The binder covers a patch of an EthD domain-containing protein from Mycobacterium, made up of a stretch of helix and the loop that follows it. It is an antibody Fv, with heavy (HC) and light (LC) chains numbered sequentially rather than by an antibody scheme. Residues without a chain label belong to the target. All structures and binding outcomes here are computed, not measured.

Target: MPHAIMLAFTQPTSPESEEAFNDWYSNKHIRDLVTIPGVIAATRYEIAHDVETLPGVGGPEQKYLAIYEIEGETDADLESFAETLRNALTDGTADISVHLDMTRLGASLCLPLTERLERAATTETSPA

Starting design: VH: QVQLQQSGPELEKPGASVKISCKASGYDFTYSTINWVKQSHGKSLEWIGLILIPLGLISYNQKFRGKATLTVDKSSSTAYMDLLSLTSEDSAVYFCARRDFTEPYQFYWGSGTPVTVSS VL: DIELTQSPAIMSASPGEKVTMTCSASSSVDDIHWYQQKSGTSPKRWIYDTSNLASGVPGRFSGSGSGNSYSLTISSVEAEDDATYYCQQLSSLFTTFGSGTKVEIK

This is the structural model for those sequences.
Amino acid sequence: MPHAIMLAFTQPTSPESEEAFNDWYSNKHIRDLVTIPGVIAATRYEIAHDVETLPGVGGPEQKYLAIYEIEGETDADLESFAETLRNALTDGTADISVHLDMTRLGASLCLPLTERLERAATTETSPA
Amino acid sequence: QVQLQQSGPELEKPGASVKISCKASGYDFTYSTINWVKQSHGKSLEWIGLILIPLGLISYNQKFRGKATLTVDKSSSTAYMDLLSLTSEDSAVYFCARRDFTEPYQFYWGSGTPVTVSS
Amino acid sequence: DIELTQSPAIMSASPGEKVTMTCSASSSVDDIHWYQQKSGTSPKRWIYDTSNLASGVPGRFSGSGSGNSYSLTISSVEAEDDATYYCQQLSSLFTTFGSGTKVEIK
């Protein structure tokens, strides 16, 4: 089974703070979070708002997404991770910049429902 | 008008506990932090801790862990600080201060609550 | 765990003099804020985001700096500037104050 994940949807407080926000998040915050027990890996994304997925289908309002692969197989494991995360934020292991817009912060913990499904490679077999 | 109204002066005995209140008005209490700061007579400002209200996170200066307990009552827009096991070293003025999540990122200070611990 | 060291701790000045005080951070910070506090009162917002004057602050005050080193300057001190000035660094979860610079006007 794939790892559970945490999704963090974020944005800066203003266009003027965006450079500082991204610098902090990419160069400090994500590295601090990967040190937290239970975090396996992390990747940051910019949400491509100028690219429409499907007509009439909206997406999140935030500009950025971080995906954290985390240990856990049950809701109880996810609750335990959430407590570990809260402790790390309050004991100084990780911090939150003033440039993060708290009014538009979204976060979710997710369990996998399937194995990782890959598209099969196309192979041609030459007749003998 | 934004205001932080703190409870009045306290006179307490060593070993007692005290609860100081900080009532906010004139802004959206839920989108802010409430900070607590100690200032002993003739000394500098010491940050005690904060509540990051939207996330329910409480952050303490390590020096004040076990001494101070921070809580909020969202329905009354009131923050509280409990000081435990008082000694004469706890005699000080205690300020609450809010910080909104927009610029400027500065504190808006309450009026202060004097606490005197006498023997 | 950022520490802010203010210098000098105490200074005297006569009206009309230019004074400068410093705030050194133990590691690089984005911005420093300043507060003025007079005896028996709450601190007042004075300078935010390093260089912006808070509402009602006289134009003789200015702030500057970057990285680890920040300063507050009063171009021509007045009697009403007799106060203690504190620098501050903050995040959404933590705050650090400097030790303060007490300015005494003769």

The first variant swaps HC Pro54 to Val in CDR-H2, and LC Ser91 to Thr and LC Leu93 to Ile in CDR-L3. The proline has no lasting contact, the serine hydrogen-bonds to Asp95, and the leucine lies against Leu89, Asp95 and Ile96. With these swaps, the binder is predicted to grip more tightly than the starting design, and this becomes the running best. HC Val54 reaches Met102, LC Thr91 rests on Asp95, and LC Ile93 meets Thr90 and Asp95. The added packing may outweigh several lost hydrogen bonds.

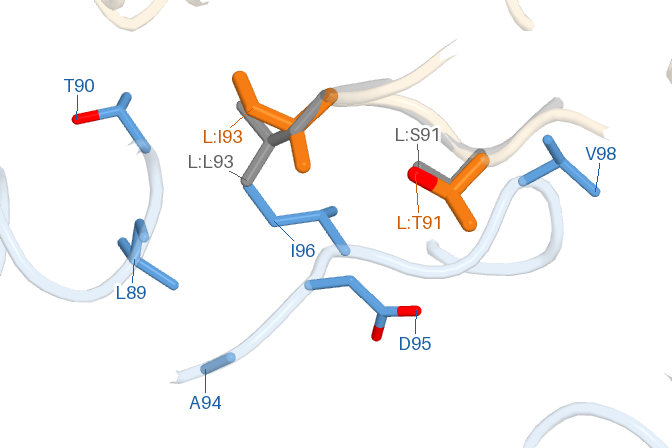
LC Leu93 to Ile and LC Ser91 to Thr near Thr90 and Asp95, with old side chains gray, new ones orange and target residues blue. Throughout, dashed lines are the polar contacts of just the one model drawn; the text goes by what most predictions agree on, which may be fewer bonds.

Next come LC Asp31 to Glu, at a CDR-L1 position without stable contacts, LC Ile93 to Phe, and LC Phe94 to Arg, replacing a ring that covers Thr90, Gly92 and Asp95. Against the running best, this likely loses heavily on binding. LC Phe93 takes over the backbone hydrogen bond to Ile96 from LC Ser92, and LC Asp30 approaches Asp23. A shifted loop and like-charge repulsion may be responsible.

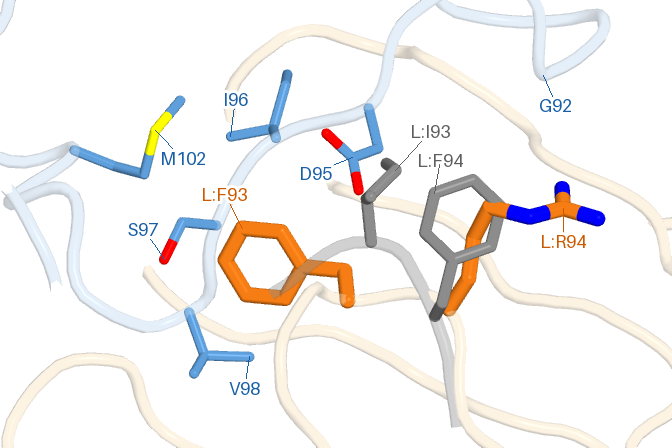
LC Ile93 to Phe and LC Phe94 to Arg near Asp95 and Ile96, with the old binder laid onto the new pose.

HC Val54 to Thr and, in CDR-H3, HC Phe101 to Ile change two residues touching Met102, while LC Leu90 to Ile changes one grazing Val98. Predicted affinity is much lower. Both HC replacements still reach Met102, but LC positions 93 and 94 let go of Thr90. These modest shifts do not readily explain the drop.

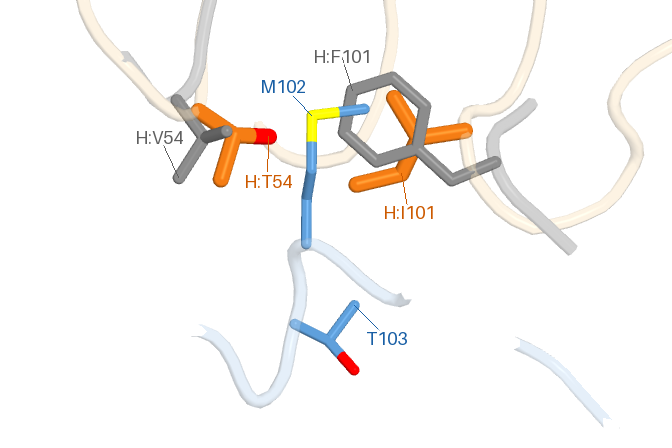
HC Phe101 to Ile and HC Val54 to Thr beside Met102 and Thr103.

Another variant combines HC Val54 to Tyr and HC Phe101 to Val, both at Met102, with HC Leu57 to Ser, where the leucine rests on Arg86, Leu89 and Thr90 of the helix. The modelled grip is far looser, and no reliable complex emerges. Shrinking two hydrophobic contacts could be the cause.

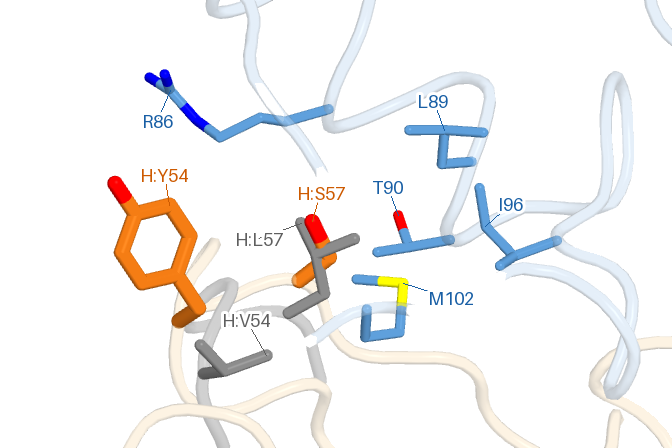
HC Leu57 to Ser and HC Val54 to Tyr, with Arg86, Leu89, Thr90 and Met102.

HC Tyr31 to Arg replaces a CDR-H1 ring on Met102 and Thr103. With it come HC Leu52 to Tyr, also at Met102, and HC Ile58 to Thr, at the edge of Thr90. This likely loses to the running best by a wide margin. The binder's placement is uncertain, though charge and extra bulk may suit the methionine poorly.

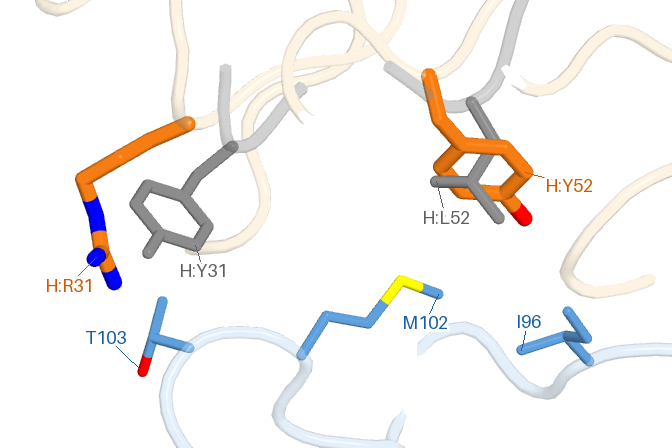
HC Tyr31 to Arg and HC Leu52 to Tyr near Met102 and Thr103, laid onto the earlier design's pose.

HC Leu55, on Leu105, goes to Phe, and HC Arg99, grazing Val98, to Ile. LC Ser92 to Gly alters a residue that packs against Ile96 and hydrogen-bonds to the backbone of Ile96 and Ser97. Affinity is expected to fall sharply. There is no trustworthy model to inspect, but glycine may leave CDR-L3 too flexible.

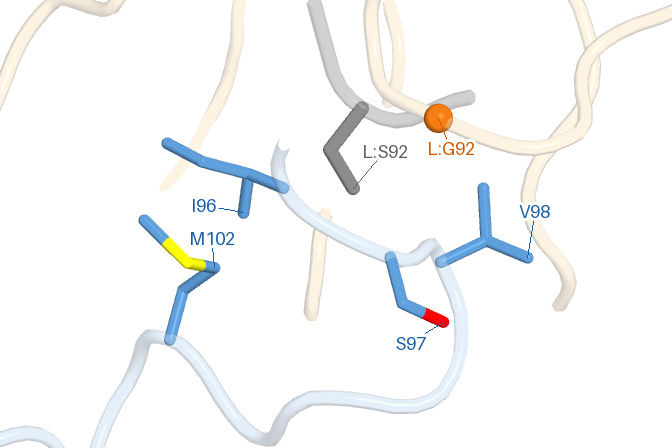
LC Ser92 to Gly beside Ile96 and Ser97.

LC Ser92 to Ala revisits that contact, together with HC Leu57 to Gln on the helix and HC Phe101 to Met at Met102. The binder is predicted to hold far more loosely, again without a dependable pose. Three established contacts change at once, so the loss cannot be assigned to one.

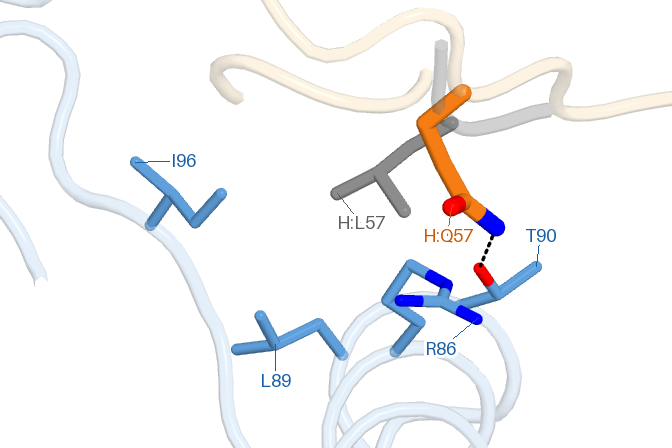
HC Leu57 to Gln near Arg86, Leu89 and Thr90.

The next swaps are HC Tyr31 to Ile at Met102 and Thr103, LC Thr91 to His at Asp95, and LC Ser92 to Trp at Ile96 and Ser97. On binding, the variant likely falls far behind. LC His91 hydrogen-bonds to Asp95, but HC Ile31 only skims Thr103, and LC Trp92 bonds to the backbone of Leu89 instead of Ile96. The indole may be too large to preserve the backbone pairing.

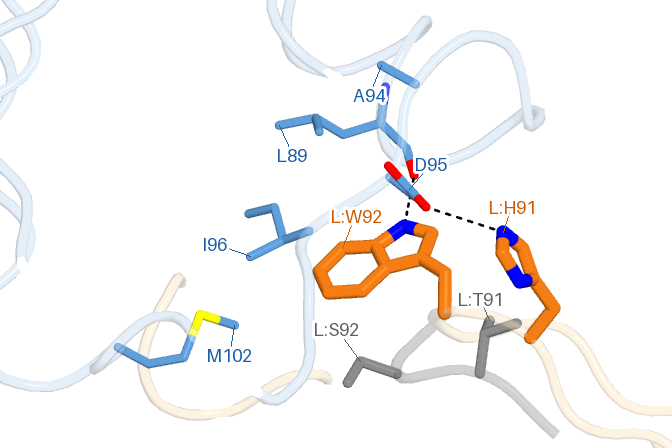
LC Ser92 to Trp and LC Thr91 to His near Leu89, Asp95 and Ile96, with the old binder laid onto the new pose.

LC Ser92 to Ile, at Ile96 and Ser97, is then tried with HC Arg99 to Phe, at the fringe of Val98, and LC Asp31 to Glu, where the aspartate has no regular partner. Computed affinity is higher, and this becomes the running best. LC Ile92 keeps the backbone bond and packs against Ile96, Val98 and Met102. HC Phe99 covers Val98, and the longer LC Glu31 hydrogen-bonds to His99. Burying more of the loop's hydrophobic surface plausibly helps, though the three swaps share the credit.

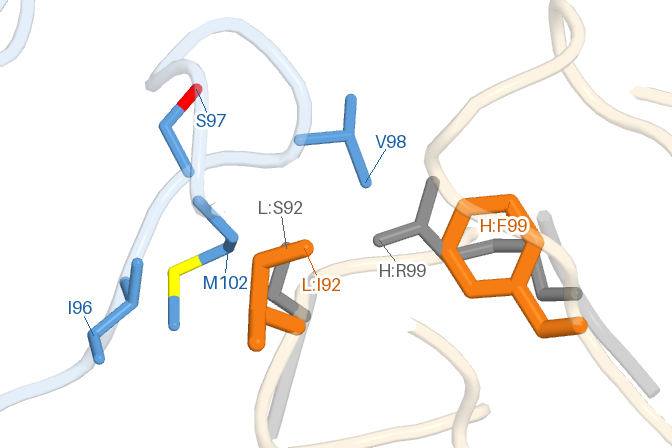
LC Ser92 to Ile and HC Arg99 to Phe around Ile96, Val98 and Met102.

On that background come HC Leu57 to Lys at Arg86 and Leu89, HC Ile58 to Val near Thr90, and LC Phe94 to Leu at Gly92 and Asp95. The predicted grip is much weaker. HC Lys57 forms a salt bridge with Glu83 and a hydrogen bond to Asn87, but leaves Leu89, while LC Leu94 disengages. Such exposed polar contacts may repay little because they compete with water.

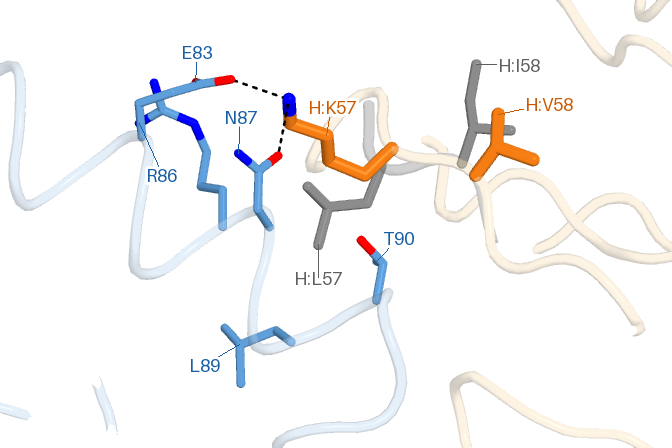
HC Leu57 to Lys and HC Ile58 to Val near Glu83, Arg86, Asn87 and Thr90.

Within CDR-L3, a variant makes LC Leu90 to Tyr near Val98, LC Ile93 to Leu on Ile96, and LC Phe94 to Tyr on Gly92 and Asp95. It likely ties with the running best, which stays. LC Tyr90 packs on Val98, LC Leu93 adds Leu89 and Asp95, and LC Tyr94 hydrogen-bonds to the backbone of Leu89, Thr90 and Gly92. Why these additions bring no gain is unclear.

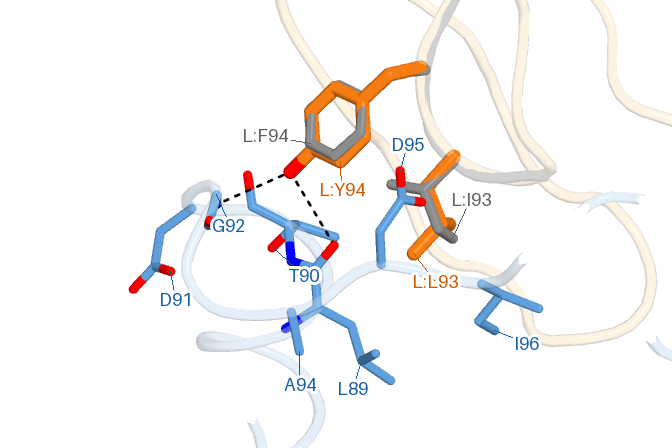
LC Phe94 to Tyr and LC Ile93 to Leu near Leu89, Thr90, Gly92 and Asp95.

HC Phe99 to Ile changes the cover on Val98, LC Asp30 to Asn a glancing contact with Ala20 and His99, and LC Phe94 to Asp the ring at Gly92 and Asp95. Modelled affinity is far lower. Neither HC Ile99 nor LC Asp94 holds the target, and LC Thr91 loses a hydrogen bond it now makes to Asp95. Lost packing and a carboxylate near Asp95 probably both count.

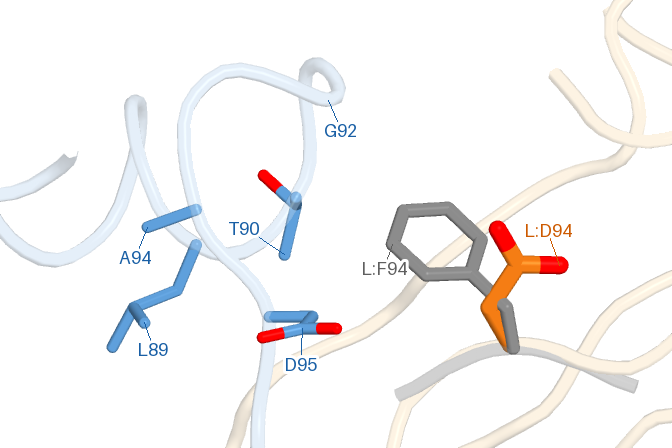
LC Phe94 to Asp near Gly92 and Asp95.

Next are HC Thr102 to Leu at the edge of Thr103, LC Thr91 to Phe at Asp95, and LC Ile92 to Leu against Ile96, Val98 and Met102. The binder is expected to grip far less tightly. LC Leu92 retains those contacts, while LC Phe91 spreads over Asp95, Ile96 and Ser97 but cannot hydrogen-bond through its side chain. Covering a carboxylate without giving it a partner may be costly.

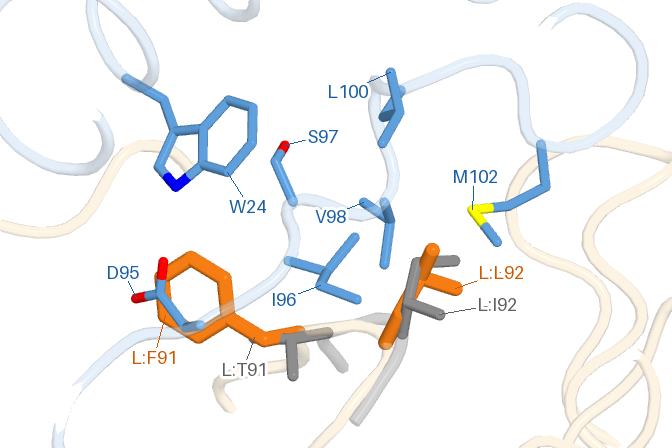
LC Ile92 to Leu and LC Thr91 to Phe along Asp95, Ile96, Ser97 and Val98.

HC Leu57 to Gly, at Arg86 and Leu89, is combined with LC Leu90 to Asn near Val98 and LC Phe94 to Tyr at Gly92 and Asp95. This likely loses on binding. HC Gly57 merely brushes Thr90, and this time LC Tyr94 finds no lasting partner. Reduced coverage of the helix seems the simplest explanation.

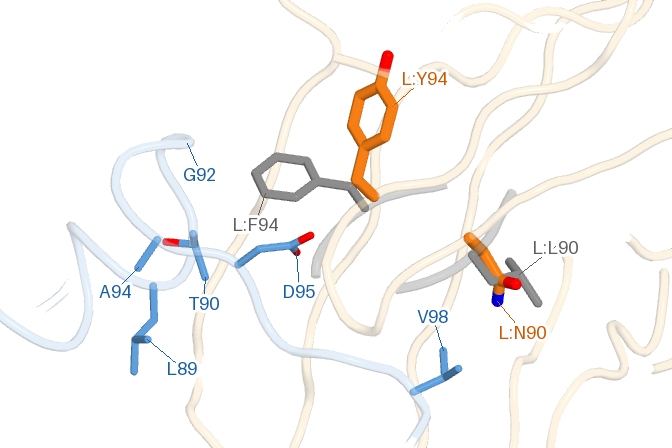
LC Phe94 to Tyr and LC Leu90 to Asn, with Gly92, Asp95 and Val98.

Three neighbors then change together: LC Thr91 to Tyr at Asp95, LC Ile92 to Tyr at Ile96, Val98 and Met102, and LC Ile93 to Trp at Ile96. Predicted affinity drops steeply, and the complex cannot be placed with confidence. Three consecutive aromatics may crowd the target loop.

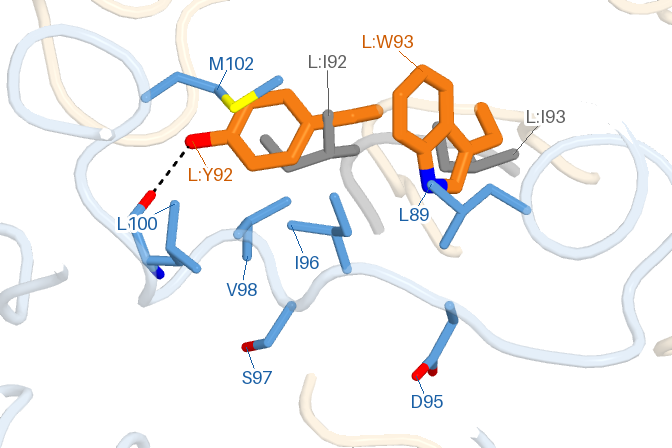
LC Ile92 to Tyr and LC Ile93 to Trp near Asp95, Ile96 and Val98.

LC Leu90 to Lys, near Val98, accompanies LC Ile93 to Phe on Ile96 and LC Phe94 to Arg on Gly92 and Asp95. The modelled grip is tighter, making this the running best. LC Phe93 spans Leu89, Thr90, Asp95 and Ile96 and adds a backbone hydrogen bond to Asp95, while HC Tyr105 engages Val98 and His99. LC Lys90 and LC Arg94 hardly touch the target. The same swaps at 93 and 94 fared badly alongside LC Ser92, so perhaps LC Ile92 now holds the loop in register, although the backgrounds differ elsewhere too.

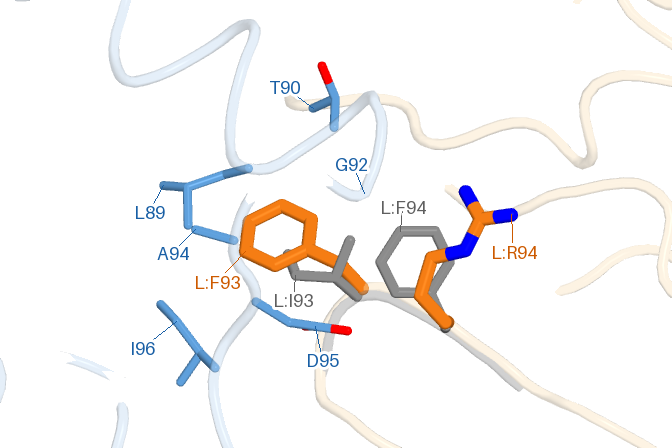
LC Ile93 to Phe and LC Phe94 to Arg near Leu89, Thr90, Asp95 and Ile96.

That variant is the overall best, with a confidently modelled interface and far stronger predicted binding than the start. It carries HC Val54 and HC Phe99, plus Glu31, Lys90, Thr91, Ile92, Phe93 and Arg94 in the LC.

Final design: VH: QVQLQQSGPELEKPGASVKISCKASGYDFTYSTINWVKQSHGKSLEWIGLILIVLGLISYNQKFRGKATLTVDKSSSTAYMDLLSLTSEDSAVYFCARFDFTEPYQFYWGSGTPVTVSS VL: DIELTQSPAIMSASPGEKVTMTCSASSSVDEIHWYQQKSGTSPKRWIYDTSNLASGVPGRFSGSGSGNSYSLTISSVEAEDDATYYCQQKTIFRTTFGSGTKVEIK

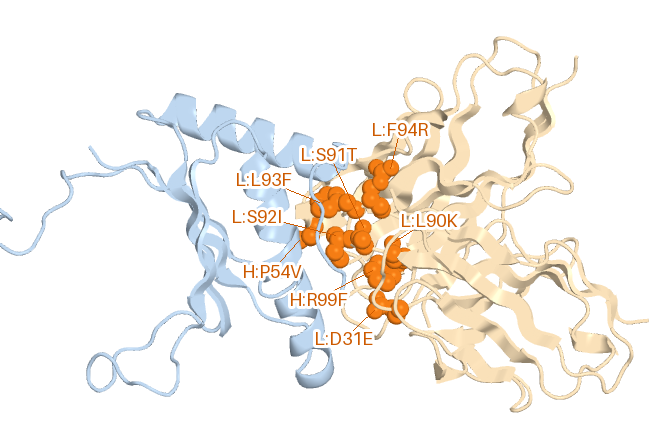
The whole final complex, with the target pale blue, the binder pale orange and side chains that differ from the start as orange spheres.

The predictions favor a binder that pairs with the backbone of Ile96 and covers the hydrophobic side chains around it. CDR-L3 is central, with a small hydrogen-bonding Thr at LC 91 for Asp95, a branched Ile at LC 92 for Ile96, Val98 and Met102, and, in that setting, a Phe at LC 93 bridging helix and loop. Aromatics at HC 31, 99 and 101 cover Met102, Thr103 and Val98, HC Leu57 rests on Arg86, and LC Glu31 and HC Tyr105 offer hydrogen bonds to His99.

Because the swaps come in groups, the warnings are tentative. The predictions disfavor rings at LC 91 or 92, Gly or Ala at LC 92, small or polar residues at HC 57, loss of the HC aromatics, and acidic side chains close to Asp23 or Asp95.